Designing a nanobody against a Legionella anti-anti-sigma factor

A surface that mixes charged side chains, polar groups and small hydrophobic patches poses a problem of balance: a binder has to cover the nonpolar atoms while finding partners for the polar groups it takes out of water. This site on a putative anti-anti-sigma factor from Legionella, formed from helices, strands and loops, was such a surface. Every structure and effect on binding described here was computed, and none was measured.

Target sequence: MNKVDFKPDVDLTFKSVVEVRAKLYQTLMDDKTNLFTLDLSSVKHCDSAGLALLIEARKLCKKSNKAFEVIGMPAETQALAEFCGVKSILQAV

Starting nanobody (VHH): DVQLQASGGGSVQAGGSLRLSCVASQNVSSFDLLGWYRQVPGSQRERVALIHNGKIDYAGSVEGRFTISRDNAKNSIYLQMNNLKPEDSAVYYCRADSDFIYWGQGTQVTVSS

The two are predicted to dock like this:
Amino acid sequence: MNKVDFKPDVDLTFKSVVEVRAKLYQTLMDDKTNLFTLDLSSVKHCDSAGLALLIEARKLCKKSNKAFEVIGMPAETQALAEFCGVKSILQAV
Amino acid sequence: DVQLQASGGGSVQAGGSLRLSCVASQNVSSFDLLGWYRQVPGSQRERVALIHNGKIDYAGSVEGRFTISRDNAKNSIYLQMNNLKPEDSAVYYCRADSDFIYWGQGTQVTVSS
């Protein structure tokens, strides 16, 4: 059974990242396991602010000795990550 | 740059065993995370096994049947797969994390009933 720790159902954009960030931090701080899985399959749009949030999430996991995993990344978001040169940071496939 | 080369896949009957290998171009002890993932066509890549900070995590569907290990002298990561089931058929990818996330090119595992 695959573990999913956080699954946002809103866009990851400049307008939404503050609220999404707060929920992500809460979830990560409460999680006692060594793996944090972020499911993006319900995210329709992502801009550069959204990508920055994902990178921040990975950095926080590294500082907390947690493995970071992103699943369900939409093709549009993968293309943006590649264009911005951060695909290899985010585990986009 | 880091390169990971996966091998050891093949065809086997259900109940059989395979051992996957992944050779890294640098010392595997230098990575924060080592792991194996798998993917069937049309599905997302799913985690099979991870080593992170001395802790090992397995997907529930493979626990007790698969064993991840590493050999620092050979710069290699292994996945021993026992009691294989048709549901285990997939392309298997090794993963290693440092500042970046690196992936192997995959090795096909096919389990026939």

Residues are numbered sequentially along each chain, without an antibody numbering scheme. At the start, the binder's CDR1 and CDR2 loops met target K62 and N65 to A67, its CDR3 reached target R58, K62, S88, I89 and Q91, and its framework lay against target L35, E69 and V93. Each variant was made from the best design so far, the parent, and compared with it.

L50->Y changed a CDR2 leucine that only grazed target L35 and A67. The mutation was predicted to strengthen binding and was carried forward. The tyrosine rested against L35, and binder R95 gained a salt bridge to target E69. The larger ring probably reached a hydrophobic patch that leucine had covered poorly.

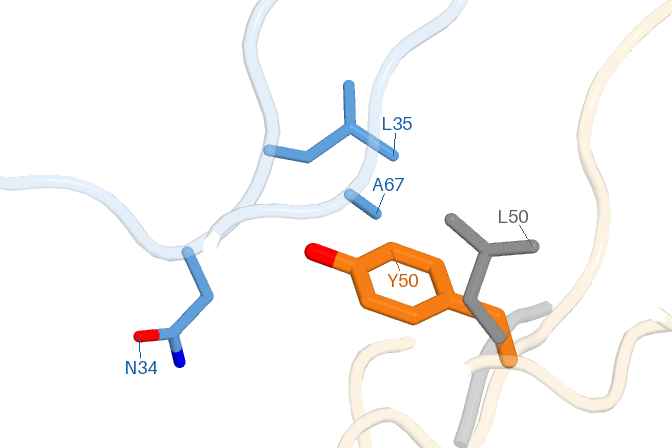
L50->Y beside target N34, L35 and A67, with the old side chain in gray, the new one in orange and target residues in blue. In every panel, a dashed line is a polar contact in that particular model; some don't hold up in repeat predictions, and the text doesn't count them.

D97->W replaced a CDR3 aspartate that made marginal contact with target F68. The variant was far less likely to bind, by the model, and was dropped. No reliable binding geometry emerged, so the contacts offered no explanation, although the bulky indole may not have fitted.

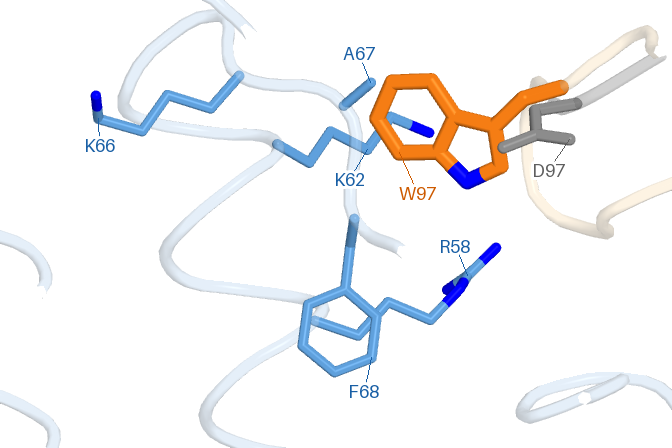
D97->W with target R58, K62 and F68.

L33->I + H52->K altered a CDR1 leucine lying against target A67 and a CDR2 histidine that contacted target N65, K66 and A67 and hydrogen-bonded to the A67 backbone. The result was a large predicted loss. The complex could not be modelled with confidence, and neither mutation could be blamed individually.

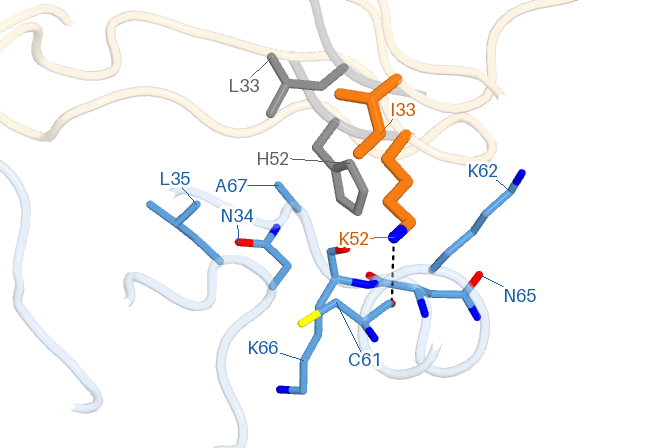
L33->I + H52->K with target N65, K66 and A67.

L33->Y + K55->F changed the same leucine on target A67, along with a CDR2 lysine that brushed target N34. The pair was expected to enhance affinity, and this variant became the parent. Y33 kept the A67 contact, while F55 settled against N34. Flat rings may have covered this area better, though the two contributions could not be separated.

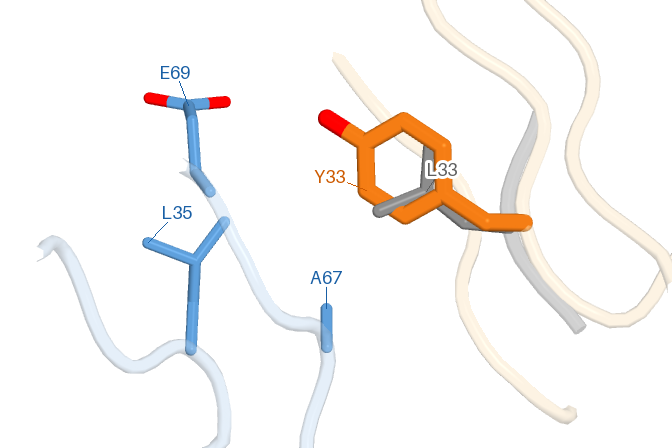
L33->Y with target L35, A67 and E69.

Y33->L + Y50->M exchanged the tyrosines on target A67 and L35 for aliphatic side chains. This was predicted to weaken binding greatly. L33 still touched A67, and M50 reached both L35 and A67, but target E69 lost its hydrogen bond from binder Y37 and its salt bridge with binder R95. One or both rings may have helped position the binder for those polar contacts.

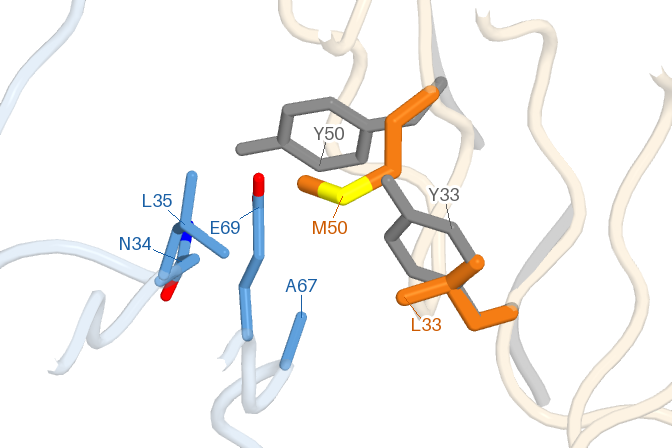
Y33->L + Y50->M with target L35, A67 and E69.

H52->S shortened the CDR2 histidine, which in this parent hydrogen-bonded to target N34 and lay across target N65, K66 and A67. The mutation was predicted to be harmful. Serine bonded to the N34 backbone but gave up the other contacts, probably the main cost. Binder N53 shifted its hydrogen bond to the backbone of target N65, and binder R95 lost its bridge to target E69.

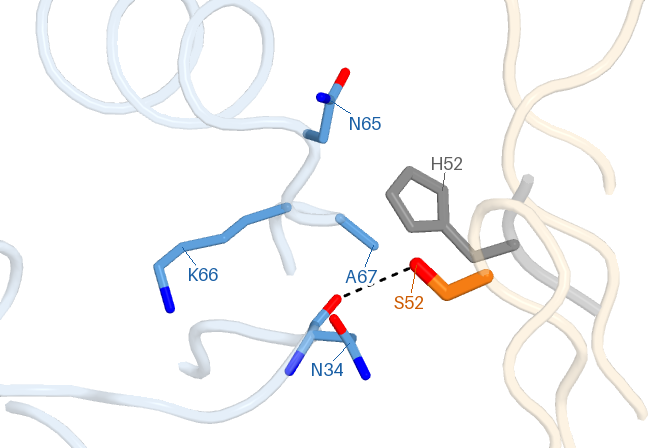
H52->S with target N34, N65, K66 and A67.

H52->Q put a flexible amide in place of that ring between target N34 and N65 to A67. It was expected to reduce affinity. Glutamine kept K66 and A67 but lost N34 and N65, and binder R95 again parted from target E69. Similar size and polarity apparently could not substitute for histidine's shape.

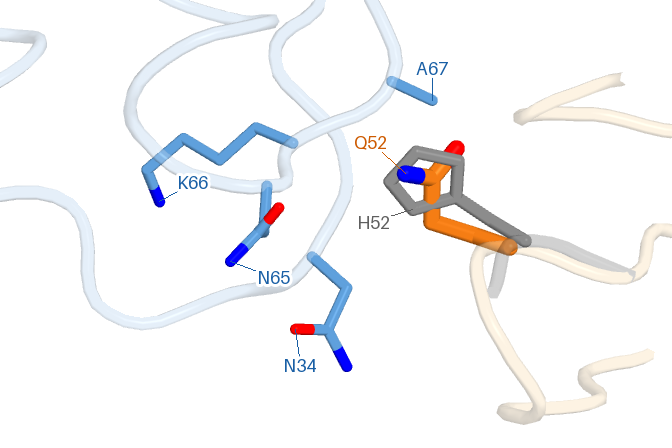
H52->Q with target N34, N65, K66 and A67.

H52->R + S98->A changed the same histidine and a CDR3 serine whose backbone hydrogen-bonded to target R58 and K62. By the model, this variant was much less likely to bind. A98 preserved the backbone bonds, and R52 covered target N65 to A67 and bonded to the N65 backbone. The hydrogen bond to target N34 and the bridge from binder R95 to target E69 disappeared, but these losses did not fully explain so large a drop.

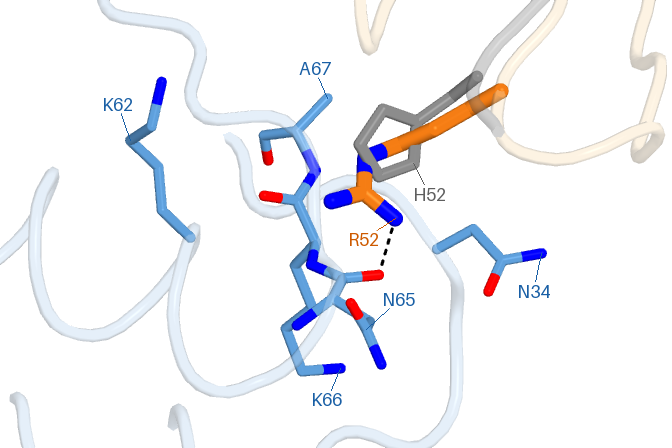
H52->R with target N34, N65, K66 and A67.

Y50->H + F55->N made two CDR2 residues, resting on target L35 and N34 respectively, smaller and more polar. The combination was predicted to be very harmful. It yielded no dependable structure of the complex, so reduced hydrophobic cover remained only a possible cause.

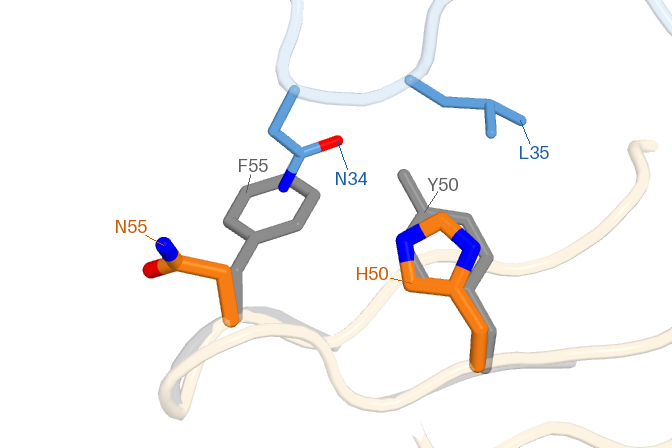
Y50->H + F55->N with target N34 and L35.

D32->L + Y33->W replaced a CDR1 aspartate salt-bridged to target K62 and the neighboring tyrosine on target A67. A predicted loss followed. W33 stayed on A67, but L32 found no stable partner. Binder H52 gained a bond to the target N65 backbone and binder D97 a bridge to target R58, while binder R95 lost its bridge to target E69. Giving up the charge pair with K62 plausibly contributed.

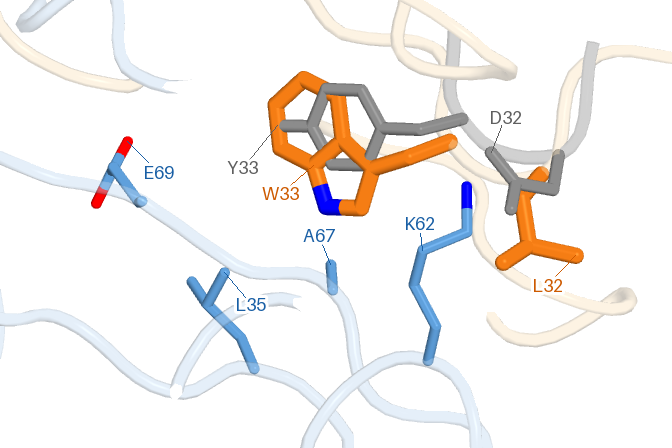
D32->L + Y33->W with target L35, K62, A67 and E69.

D32->Y + F55->I changed that partner of target K62 together with the phenylalanine on target N34. Binding was predicted to weaken. Y32 hydrogen-bonded to target R58 and leaned on K62, and I55 still met N34, but binder S98 lost its backbone bond to K62. The neutral contacts may not have repaid the missing salt bridge, although I55 could also have mattered.

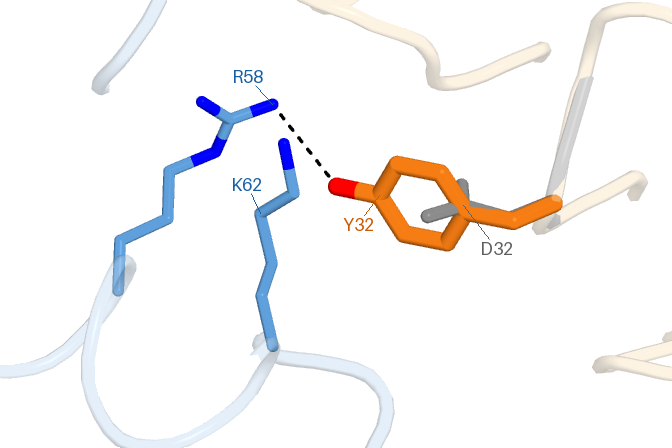
D32->Y with target R58 and K62.

Y33->F + Y50->D removed the hydroxyl from the ring on target A67 and put an acid in place of the ring on target L35. This was expected to reduce affinity sharply. The binder could not be placed reliably. A carboxylate beside leucine would be costly to strip of water, making D50 the likelier, though unproven, cause.

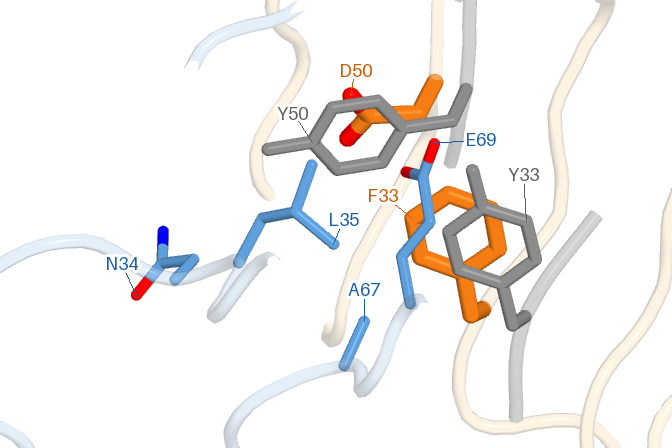
Y33->F + Y50->D with target L35, A67 and E69.

Y50->L + H52->I put branched aliphatic residues in place of the tyrosine on target L35 and the histidine spanning target N34 and N65 to A67. The predicted loss was large, and the parent stayed unchanged. With no trustworthy arrangement of the two proteins, the loss could not be traced to particular contacts.

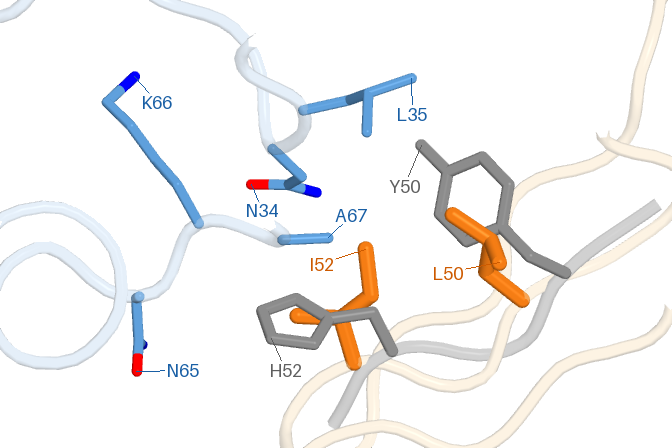
Y50->L + H52->I with target N34, L35, N65, K66 and A67.

R95->K + F100->N changed two CDR3 residues. The arginine had bonded to the target F68 backbone and paired with target E69, and the phenylalanine had lain against target S88 and I89. The variant was predicted to strengthen binding greatly and became the parent. K95 kept the E69 bridge, and N100 contacted and hydrogen-bonded to S88. Binder D97 gained salt bridges to target R58 and K62, and binder Y33 reached target L35. The smaller side chains may have let CDR3 settle against the basic helix, but neither mutation was tested alone.

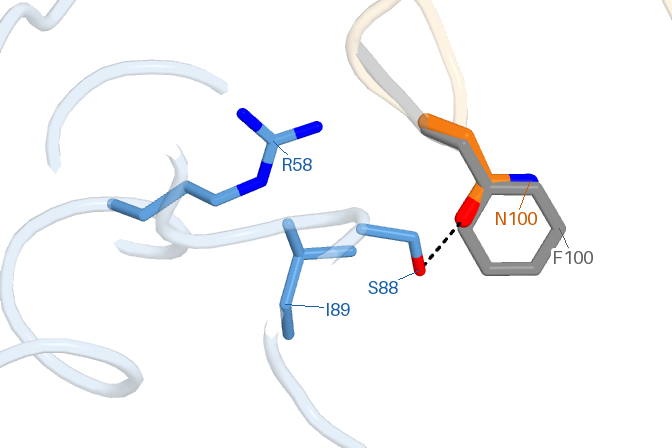
F100->N with target R58, S88 and I89.

Y50->M replaced only the CDR2 tyrosine on target L35. The variant was less likely to bind, by the model. Methionine still touched L35, but binder Y33 no longer did, suggesting that the two tyrosines covered this patch together.

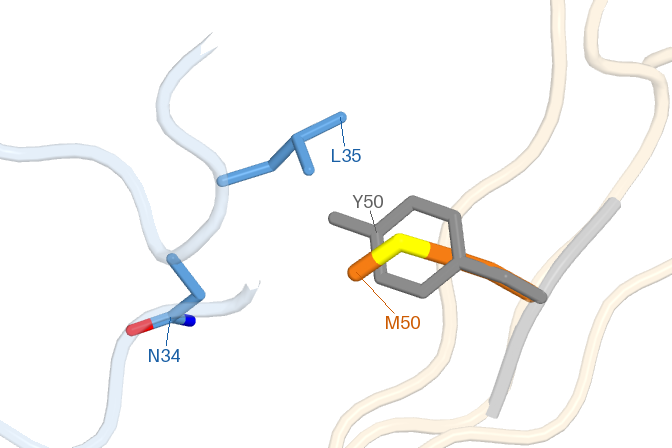
Y50->M with target N34 and L35.

N100->R + I101->F enlarged two CDR3 residues: the asparagine bonded to target S88, and an isoleucine that contacted target I89 and Q91 and used its backbone to bond to S88 and Q91. The pair was predicted to be strongly harmful. Both S88 bonds survived and F101 spread over target I89 to A92, but the Q91 hydrogen bond was lost, as was the contact of binder Y33 with target L35. The added bulk may have shifted the binder, or R100 may have been repelled by nearby target R58.

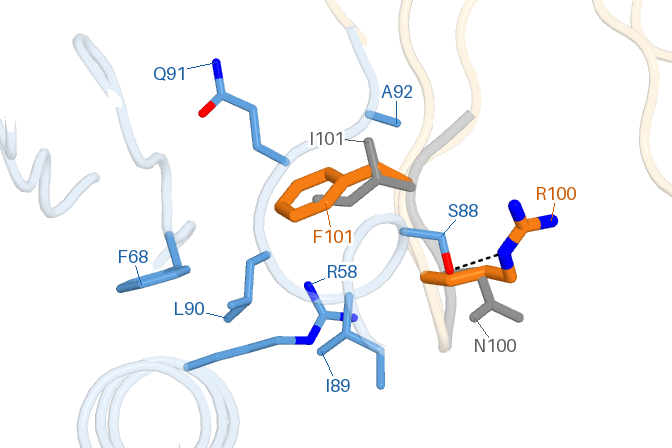
N100->R + I101->F with target R58, S88, I89 and Q91.

The best design overall carried L33->Y + L50->Y + K55->F + R95->K + F100->N. Its interface was modelled with confidence, and it was predicted to be far more likely to bind than the starting nanobody.

Final sequence: DVQLQASGGGSVQAGGSLRLSCVASQNVSSFDYLGWYRQVPGSQRERVAYIHNGFIDYAGSVEGRFTISRDNAKNSIYLQMNNLKPEDSAVYYCKADSDNIYWGQGTQVTVSS

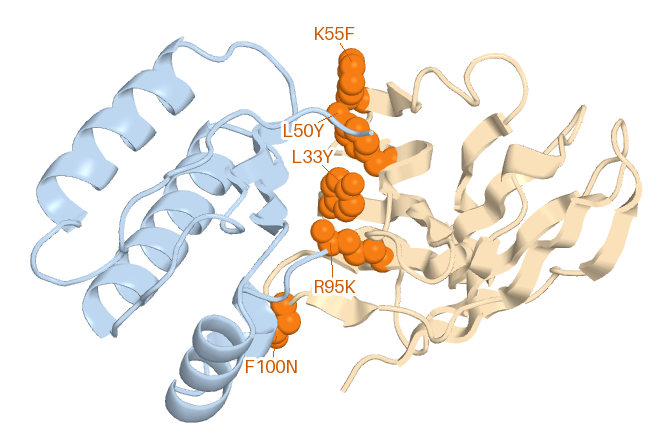
The final complex, with the target in pale blue, the binder in pale orange and side chains that differ from the start as orange spheres.

Around target N34, L35 and A67, the predictions favored aromatic cover from binder Y33, Y50 and F55, with the clearest evidence for Y50. Beside target N65 to A67, they preferred binder H52 to every replacement tried. The favored design also matched charges, setting binder D32 and D97 against the helix bearing target R58 and K62, and binder R47 and K95 against target E69. Its CDR3 combined K95 with a small polar N100 at target S88, and made backbone hydrogen bonds through S98, D99 and I101. The predictions argued against nonaromatic residues at binder position 50 and tryptophan at 97 and, from paired mutations only, against removing the acid at 32 or enlarging 100 and 101 together.